# One nanobody, one repeat protein: a walk through the variants

The target is a pentapeptide repeat-containing protein from Cyanobacteriota, possibly one domain of a longer chain.

Target sequence: MDAKEILGLYATGQRNFRLKDLKNLVLSHATLNGADFTGANLSGCDLSYSDLTNANLNWTNLKGSNLTGAHMRGAKMPDGRIHNDRMESANYLGT

Starting nanobody, numbered sequentially along the chain shown: QVQLVESGGGLVQAGDSLRLSCAASGLTFSRYTMGWFRQAPGREREFVASIRRDGSTDYGTDSVKGRFAISRDNAKNTMYLQMNSLKPEDTAVYYCAAIPEGGGLDDDIYWGQGTQVTVSS

Structure prediction before any mutation:
């Protein structure tokens, strides 16, 4: 599954990307809010500046991925905890 | 060296119960979120259940919720999956998994080799 296919499915309303092999994809500046990636392999992905608010990243492999500038408020992180930025204006990596 | 070893699988009849165990070594077990996944022949692997350090749990589908119960015993470095009212649709290889809590996004996810569960009608 490539980046164009994911974004096309998302645009049609698909949110279930559980356990997909999505490694090394370019998904920068992508709209992926509320997407369910539970258990997906996202290693090596460029997710920079993407909207991942309220996404489910539980059990994901994010090794080597780029999350610079990604919006992750409310996302479930790989360990199952909800990302909570107490400053409200910063993303997960903006601490 | 991290190792996760599943046990307790086998061949059972529909309606039976099984308890799977996952014995962990080479990690500080109490610092990990633990989980169960399964893969039936010709299907994608699916999430079954997970349990965090604080004992809170998640279940993958409504079909397993209420029939399956995940638990952990930190003193024994072991996680369990109690599977009740088994159905032929539960036939799969069941995998134990571990991910450190509070770690960075580059942390590894550890996987066991799996244990076969077969439910005959």
């Amino acid at each position: 599954m490539d980046a164009k296919e994911i974004l096309g499915l998302y645009a049609t309303g698909q949110r279930n990307f559980r356990l997909k092999d999505l490694k090394n994809l370019v998904l920068s500046h992508a709209t992926l809010n509320g997407a369910d990636f539970t258990g997906a392999n996202l290693s090596g992905c460029d997710l920079s500046y993407s909207d991942l608010t309220n996404a489910n990243l539980n059990w994901t492999n994010l090794k080597g991925s780029n999350l610079t500038g990604a919006h992750m408020r409310g996302a479930k992180m790989p360990d199952g905890r909800i990302h909570n930025d107490r400053m409200e204006s910063a993303n997960y990596l903006g601490t | 060296q991290v190792q996760l070893v599943e046990s307790g699988g086998g061949l059972v009849q529909a309606g039976d119960s099984l308890r799977l165990s996952c014995a962990a070594s080479g990690l500080t077990f109490s610092r990990y979120t633990m989980g169960w996944f399964r893969q039936a022949p010709g299907r994608e692997r699916e999430f079954v259940a997970s349990i965090r350090r604080d004992g809170s749990t998640d279940y993958g589908t409504d079909s397993v919720k209420g029939r399956f119960a995940i638990s952990r015993d930190n003193a024994k470095n072991t996680m369990y999956l109690q599977m009740n009212s088994l159905k032929p649709e539960d036939t799969a290889v069941y995998y134990c998994a571990a991910i450190p809590e509070g770690g960075g996004l580059d942390d590894d996810i550890y996987w066991g080799q799996g244990t076969q569960v077969t439910v005959s009608s």

Every structure and every binding effect described here was computed, not measured at the bench.

1. The first variant carried a single CDR2 substitution, S50→R. Under S50→R, predicted binding to the target was much worse. In the starting design, S50 was a small residue resting against the target's W59. With arginine there, the model could not place the complex confidently, so the new contacts are unknown. A long, charged side chain may simply be too big for a spot that serine filled.

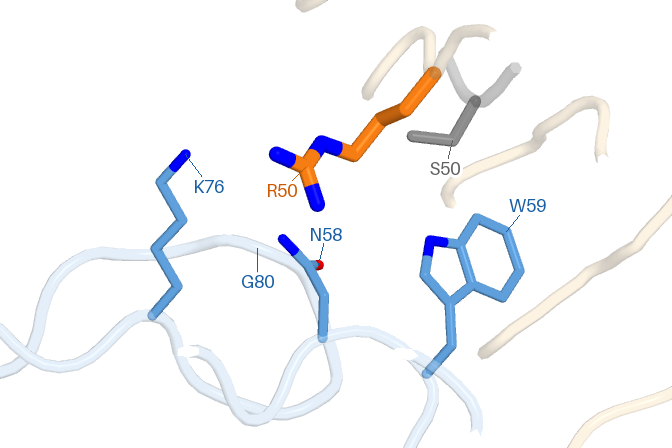
S50→R in close-up, with the old side chain in gray, the new one in orange and the target's N58, W59, K76 and G80 in blue. Only one of the repeated predictions is pictured each time, with dashes for its possible hydrogen bonds; the description keeps to bonds found in a majority of the models.

2. Next came G35→R, in CDR1. Compared with the running best, still the starting design, it was predicted to reduce affinity for the target greatly. G35 has no side chain and only just reached the target's W59. The arginine variant gave no trustworthy pose, so its contacts can't be read. The likeliest reason is bulk, since arginine is far larger than glycine.

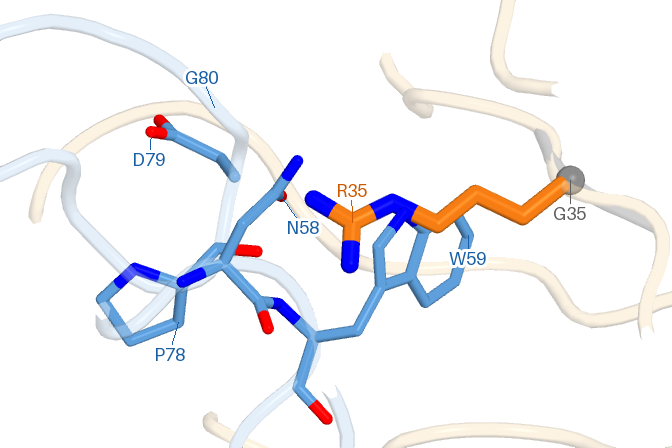
G35→R, with the variant laid onto the earlier design's pose, near the target's N58, W59, P78, D79 and G80.

3. This variant returned to position 50 with S50→D. It was likely a tighter binder than the running best, by the model's estimate, and S50→D was carried forward. D50 still lay against the target's W59 and now also hydrogen-bonded to it, which serine had not done. That polar contact probably helped, even though R52 lost its hydrogen bond to the backbone of G80 and D106 lost its contact with K63.

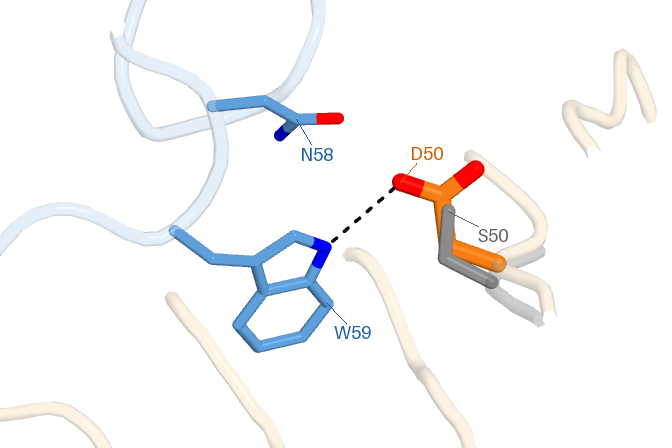
S50→D beside the target's N58 and W59.

4. Two CDR3 substitutions came together, A98→L and E101→Q. By the model's reckoning, the double variant was a weaker binder than the running best. L98, like A98, made only slight contact with W59. E101 had rested on the target's D79, whereas Q101 only grazed L93. L105 also lost a backbone hydrogen bond with K63, while D50 gained one to N58. The lost contacts may explain the drop, but the two edits can't be separated.

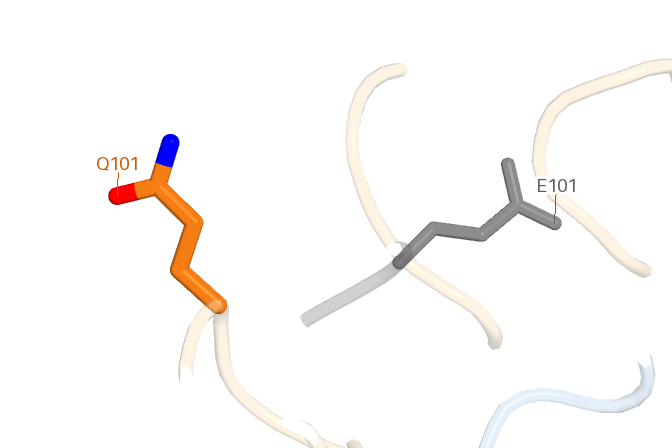
E101→Q, with the old binder laid onto the new pose; no target residue is close enough to be drawn.

5. In CDR2, R52→S was tested alone. According to the prediction, it made the binder worse at holding the target. R52 had been lying against the target's G80; S52 made no steady contact at all. Serine is much shorter than arginine, which probably accounts for the lost contact.

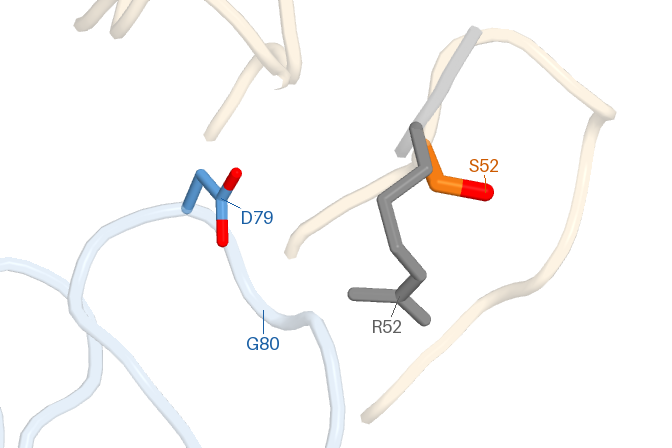
R52→S near the target's D79 and G80.

6. Position 52 changed again, this time to lysine, alongside a CDR3 edit: R52→K with A97→I. Under this pair, predicted binding to the target was worse. K52 still covered G80, I97 still sat against W59 as A97 had, and the framework residue F37 even picked up a contact with G39. Nothing in these contacts explains the decline, and neither edit can be blamed alone.

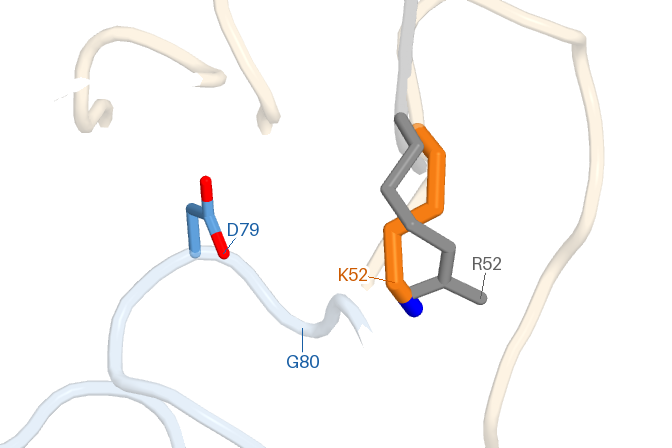
R52→K near the target's D79 and G80.

7. This variant paired D50→S, which restored the starting residue, with L105→F in CDR3. Compared with the running best, it was predicted to reduce affinity for the target. S50 kept its contact with W59 but lost the hydrogen bond. F105 reached more of the target than L105 had, touching L62, L67, M72, M77, P78, Y92 and L93, and kept its backbone bond with K63. D106 gained a bond to the backbone of G64. Losing the aspartate's hydrogen bond may have outweighed all that.

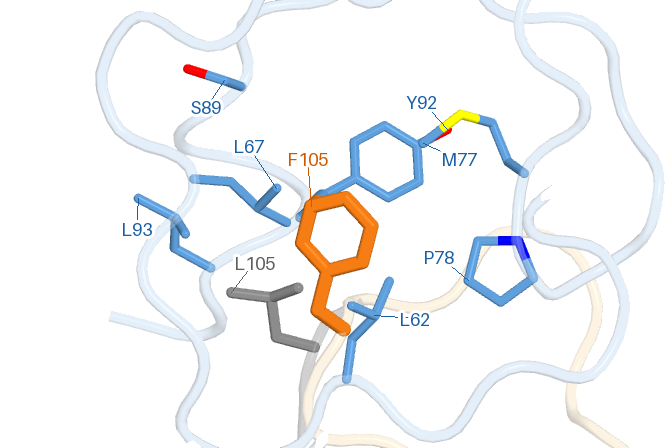
L105→F among the target's L62, L67, M77, P78, S89, Y92 and L93.

8. Three substitutions arrived at once: D50→F and D58→E in CDR2, and L105→F in CDR3. The variant was likely a much looser binder than the running best, on the model's estimate. Before the change, D50 hydrogen-bonded to W59, D58 formed a salt bridge with the target's K76, and L105 rested on L62 and Y92. No reliable pose emerged afterward, so the contacts cannot say which edit did the harm.

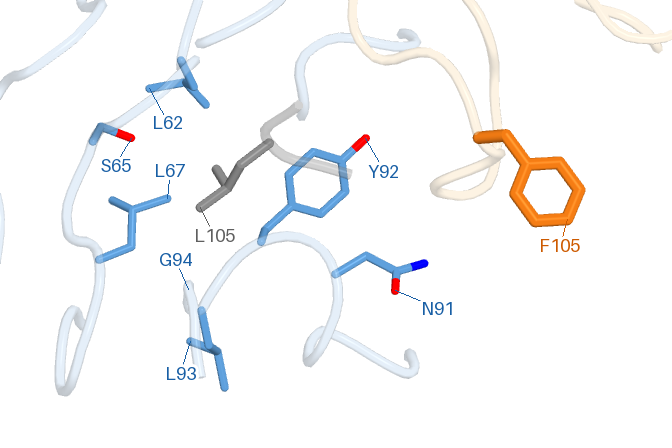
L105→F, with the variant laid onto the earlier design's pose, near the target's L62, S65, L67, N91, Y92, L93 and G94.

9. D50→S returned, now with I99→A in CDR3. By the model's reckoning, this variant was a far weaker binder than the running best. I99 had been a greasy contact for the target's W59 and P78, and alanine offers much less surface for that. This is only a possible reason, because the pose was not confident and D50's hydrogen bond to W59 was at stake too.

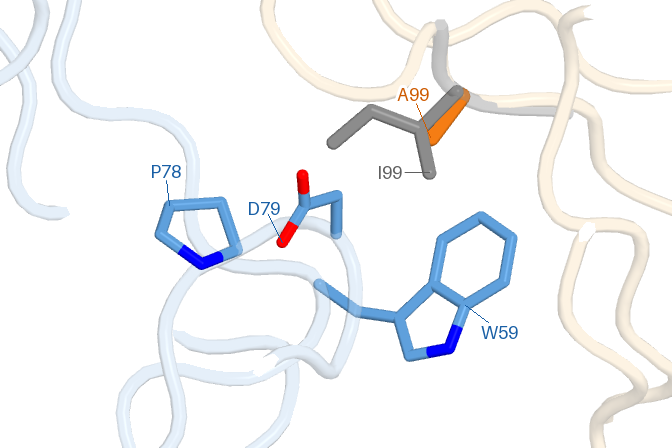
I99→A, with the variant laid onto the earlier design's pose, near the target's W59, P78 and D79.

10. The next variant combined three CDR3 substitutions, I99→A, G104→H and L105→F. According to the prediction, they made the binder much worse at holding the target. This time the pose was readable. A99 kept W59 but lost P78, consistent with its smaller side chain. H104 came only marginally near A90, N91 and Y92. F105 touched L62, Y92 and L93 but lost its backbone bond with K63. New contacts from D50 to N58 and from I109 to T60 did not make up the difference.

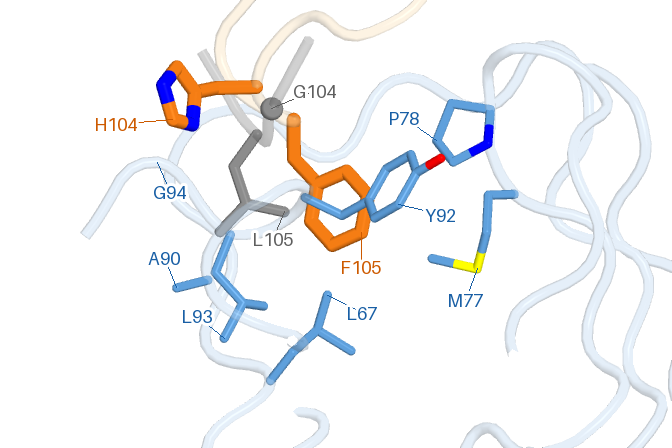
L105→F and G104→H near the target's L67, M77, P78, A90, Y92, L93 and G94.

11. Here I99→K was joined by E101→D, both in CDR3. Under this pair, predicted binding to the target was much worse, despite new polar contacts. K99 hydrogen-bonded to N58 and to the backbone of P78, and D101 formed a salt bridge with the target's R81. However, T33 and G102 both lost hydrogen bonds to D79. A charged lysine may suit the surroundings of W59 poorly, though this pair alone can't show that.

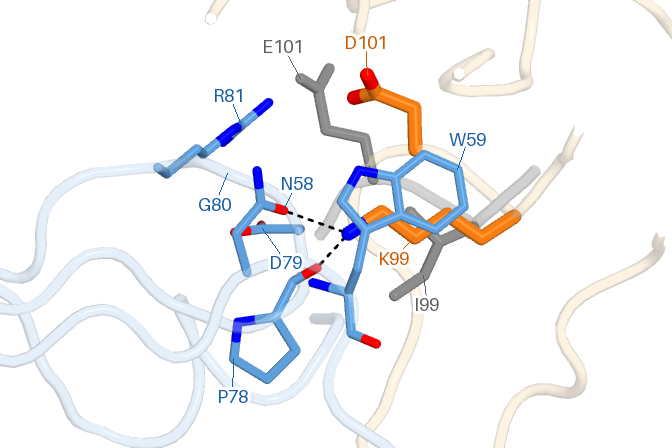
I99→K and E101→D near the target's N58, W59, P78, D79, G80 and R81.

12. This variant joined G35→F in CDR1 to I109→S in CDR3. Compared with the running best, it was predicted to reduce affinity for the target severely. G35 had only brushed W59, while I109 rested squarely against it. The model settled on no dependable pose. Added bulk at 35 and lost greasy surface at 109 are both plausible causes, and the result can't be divided between them.

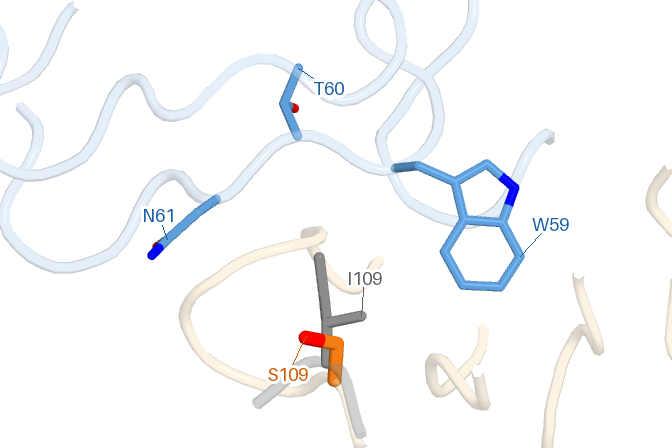
I109→S, with the variant laid onto the earlier design's pose, near the target's W59, T60 and N61.

13. Three CDR3 substitutions came together: P100→Y, G104→P and L105→M. The variant was likely a tighter binder than the running best, as modelled, and all three were carried forward. Y100 made only slight contact with D79, as P100 had, and P104 had no steady contact. M105 swapped Y92 for L67, M77 and P78 while keeping L62. Methionine's long, greasy side chain suits such neighbors, though the credit belongs to the trio.

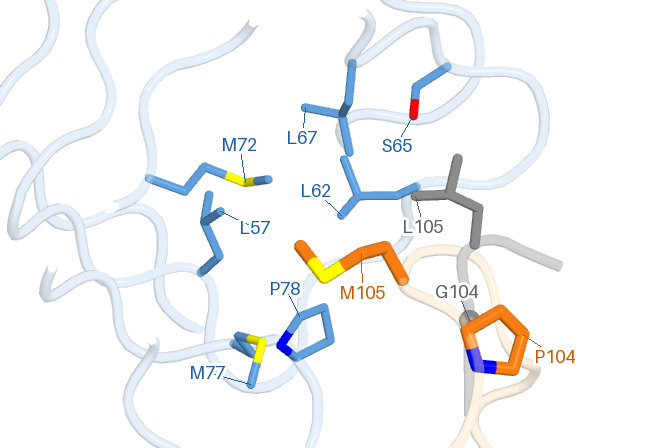
L105→M and G104→P near the target's L57, L62, S65, L67, M72, M77 and P78.

14. R52→L in CDR2 was combined with I99→L in CDR3. By the model's reckoning, this variant was a weaker binder than the running best. L52 still rested on G80 and no longer placed a positive charge near the target's K76, which might have been expected to help. L99 kept the same partners as I99: W59, P78 and D79. The contacts don't account for the loss.

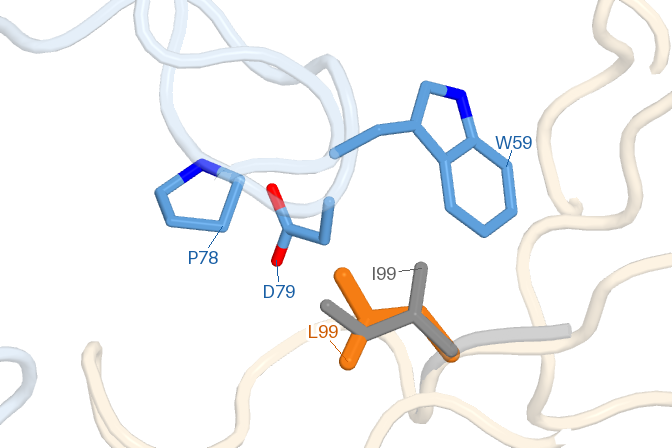
I99→L near the target's W59, P78 and D79.

15. Now I99→K was tested by itself. According to the prediction, it made the binder much worse at holding the target. K99 kept W59, P78 and D79 and added hydrogen bonds to N58 and the backbone of P78, while R45 lost its contact with L19. With no other edit present, the harm traces to lysine. Burdening a largely greasy contact with a charge is the probable reason.

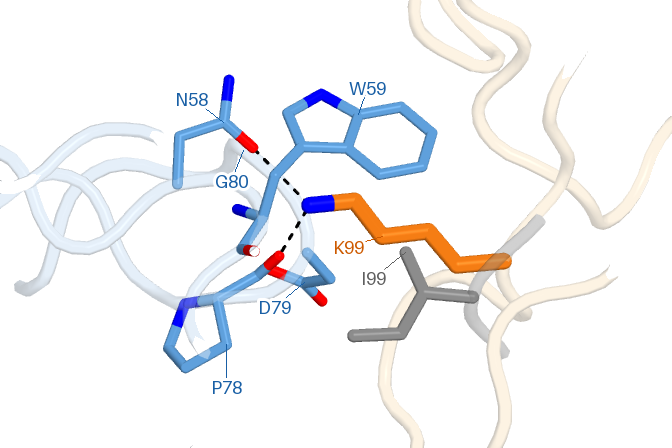
I99→K near the target's N58, W59, P78, D79 and G80.

16. T33→I in CDR1 was paired with I109→Y in CDR3. Under this pair, predicted binding to the target was much worse. T33 had touched W59 and hydrogen-bonded to the backbone of D79, a bond isoleucine's side chain cannot make. I109 had lain against W59. The pose was again unreliable, so the cause stays open.

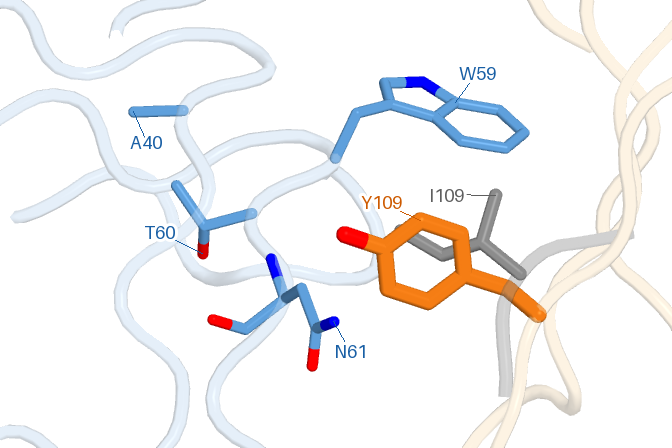
I109→Y near the target's A40, W59, T60 and N61.

17. T33 changed again, to alanine, together with a CDR2 edit: T33→A with D58→W. Compared with the running best, the pair was predicted to enhance affinity for the target, and both edits were carried forward. A33 gave up the hydrogen bond to D79 and kept only faint contact there and with W59. W58 gave up the salt bridge with K76 but spread across R18, T38 and N58. Tryptophan's broad surface probably more than repaid those losses.

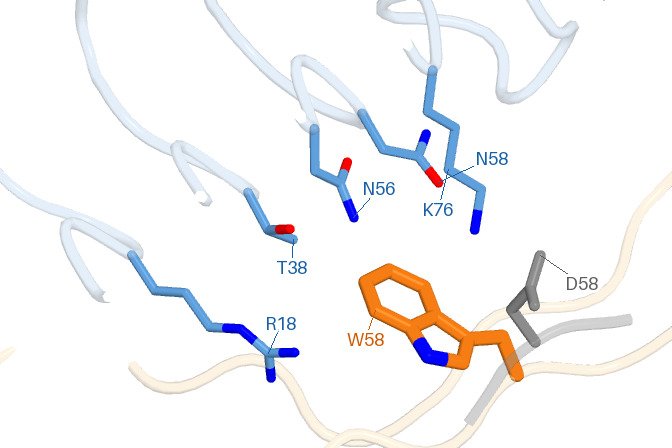
D58→W near the target's R18, T38, N56, N58 and K76.

18. The last variant held R52→P in CDR2 with Y100→F and I109→W in CDR3. It was likely a much looser binder than the running best, again by computation. P52 lost R52's contact with G80 and its hydrogen bond to that residue's backbone, which proline's side chain cannot make. F100 stayed marginal near D79, and W109 still met W59. Elsewhere, W58 lost all three of its contacts. Which edit caused this is unclear.

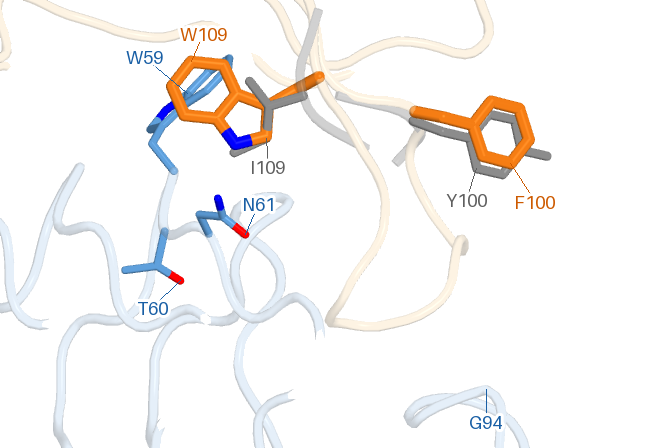
I109→W and Y100→F near the target's W59, T60, N61 and G94.

The overall best is therefore the running best from the T33→A, D58→W variant. It carries T33→A, S50→D, D58→W, P100→Y, G104→P and L105→M, and is predicted to bind far better than the starting design.

Final sequence: QVQLVESGGGLVQAGDSLRLSCAASGLTFSRYAMGWFRQAPGREREFVADIRRDGSTWYGTDSVKGRFAISRDNAKNTMYLQMNSLKPEDTAVYYCAAIYEGGPMDDDIYWGQGTQVTVSS

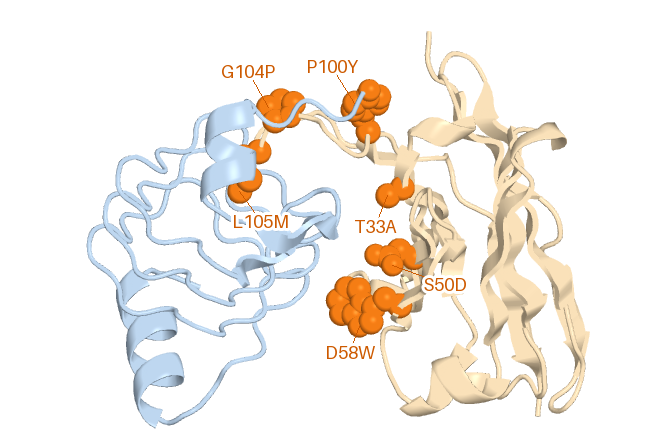
The whole final complex, with the target in pale blue, the binder in pale orange and the side chains that differ from the start as orange spheres.

**What this target wants from a binder**

The predictions favor a binder that centers on the target's W59. Position 50 wants a compact, polar side chain: aspartate beat serine, and arginine alone was very damaging. Position 99 wants isoleucine. Lysine there was harmful by itself, and alanine and leucine appeared only in losing combinations. Position 109 also looks best as isoleucine, though serine, tyrosine and tryptophan were never tested there alone.

Around that center, position 52 favors arginine, which reaches G80. Serine alone was worse, and lysine, leucine and proline all came in weaker combinations. Position 105 wants a flexible, greasy side chain for L62, L67, M77, P78 and Y92. Methionine arrived in a winning trio, while phenylalanine never appeared in a winner. Position 58 seems to welcome tryptophan's broad surface over R18, T38 and N58, although T33→A came with it.

At the edges, E44 and D108 form salt bridges with the target's lysines K20 and K63; neither was varied, so keeping them is the cautious choice. What to avoid is bulk at G35, where arginine alone was very costly, and positive charge at positions 50 and 99. New hydrogen bonds are no guarantee either: lysine at 99 gained two and still lost badly.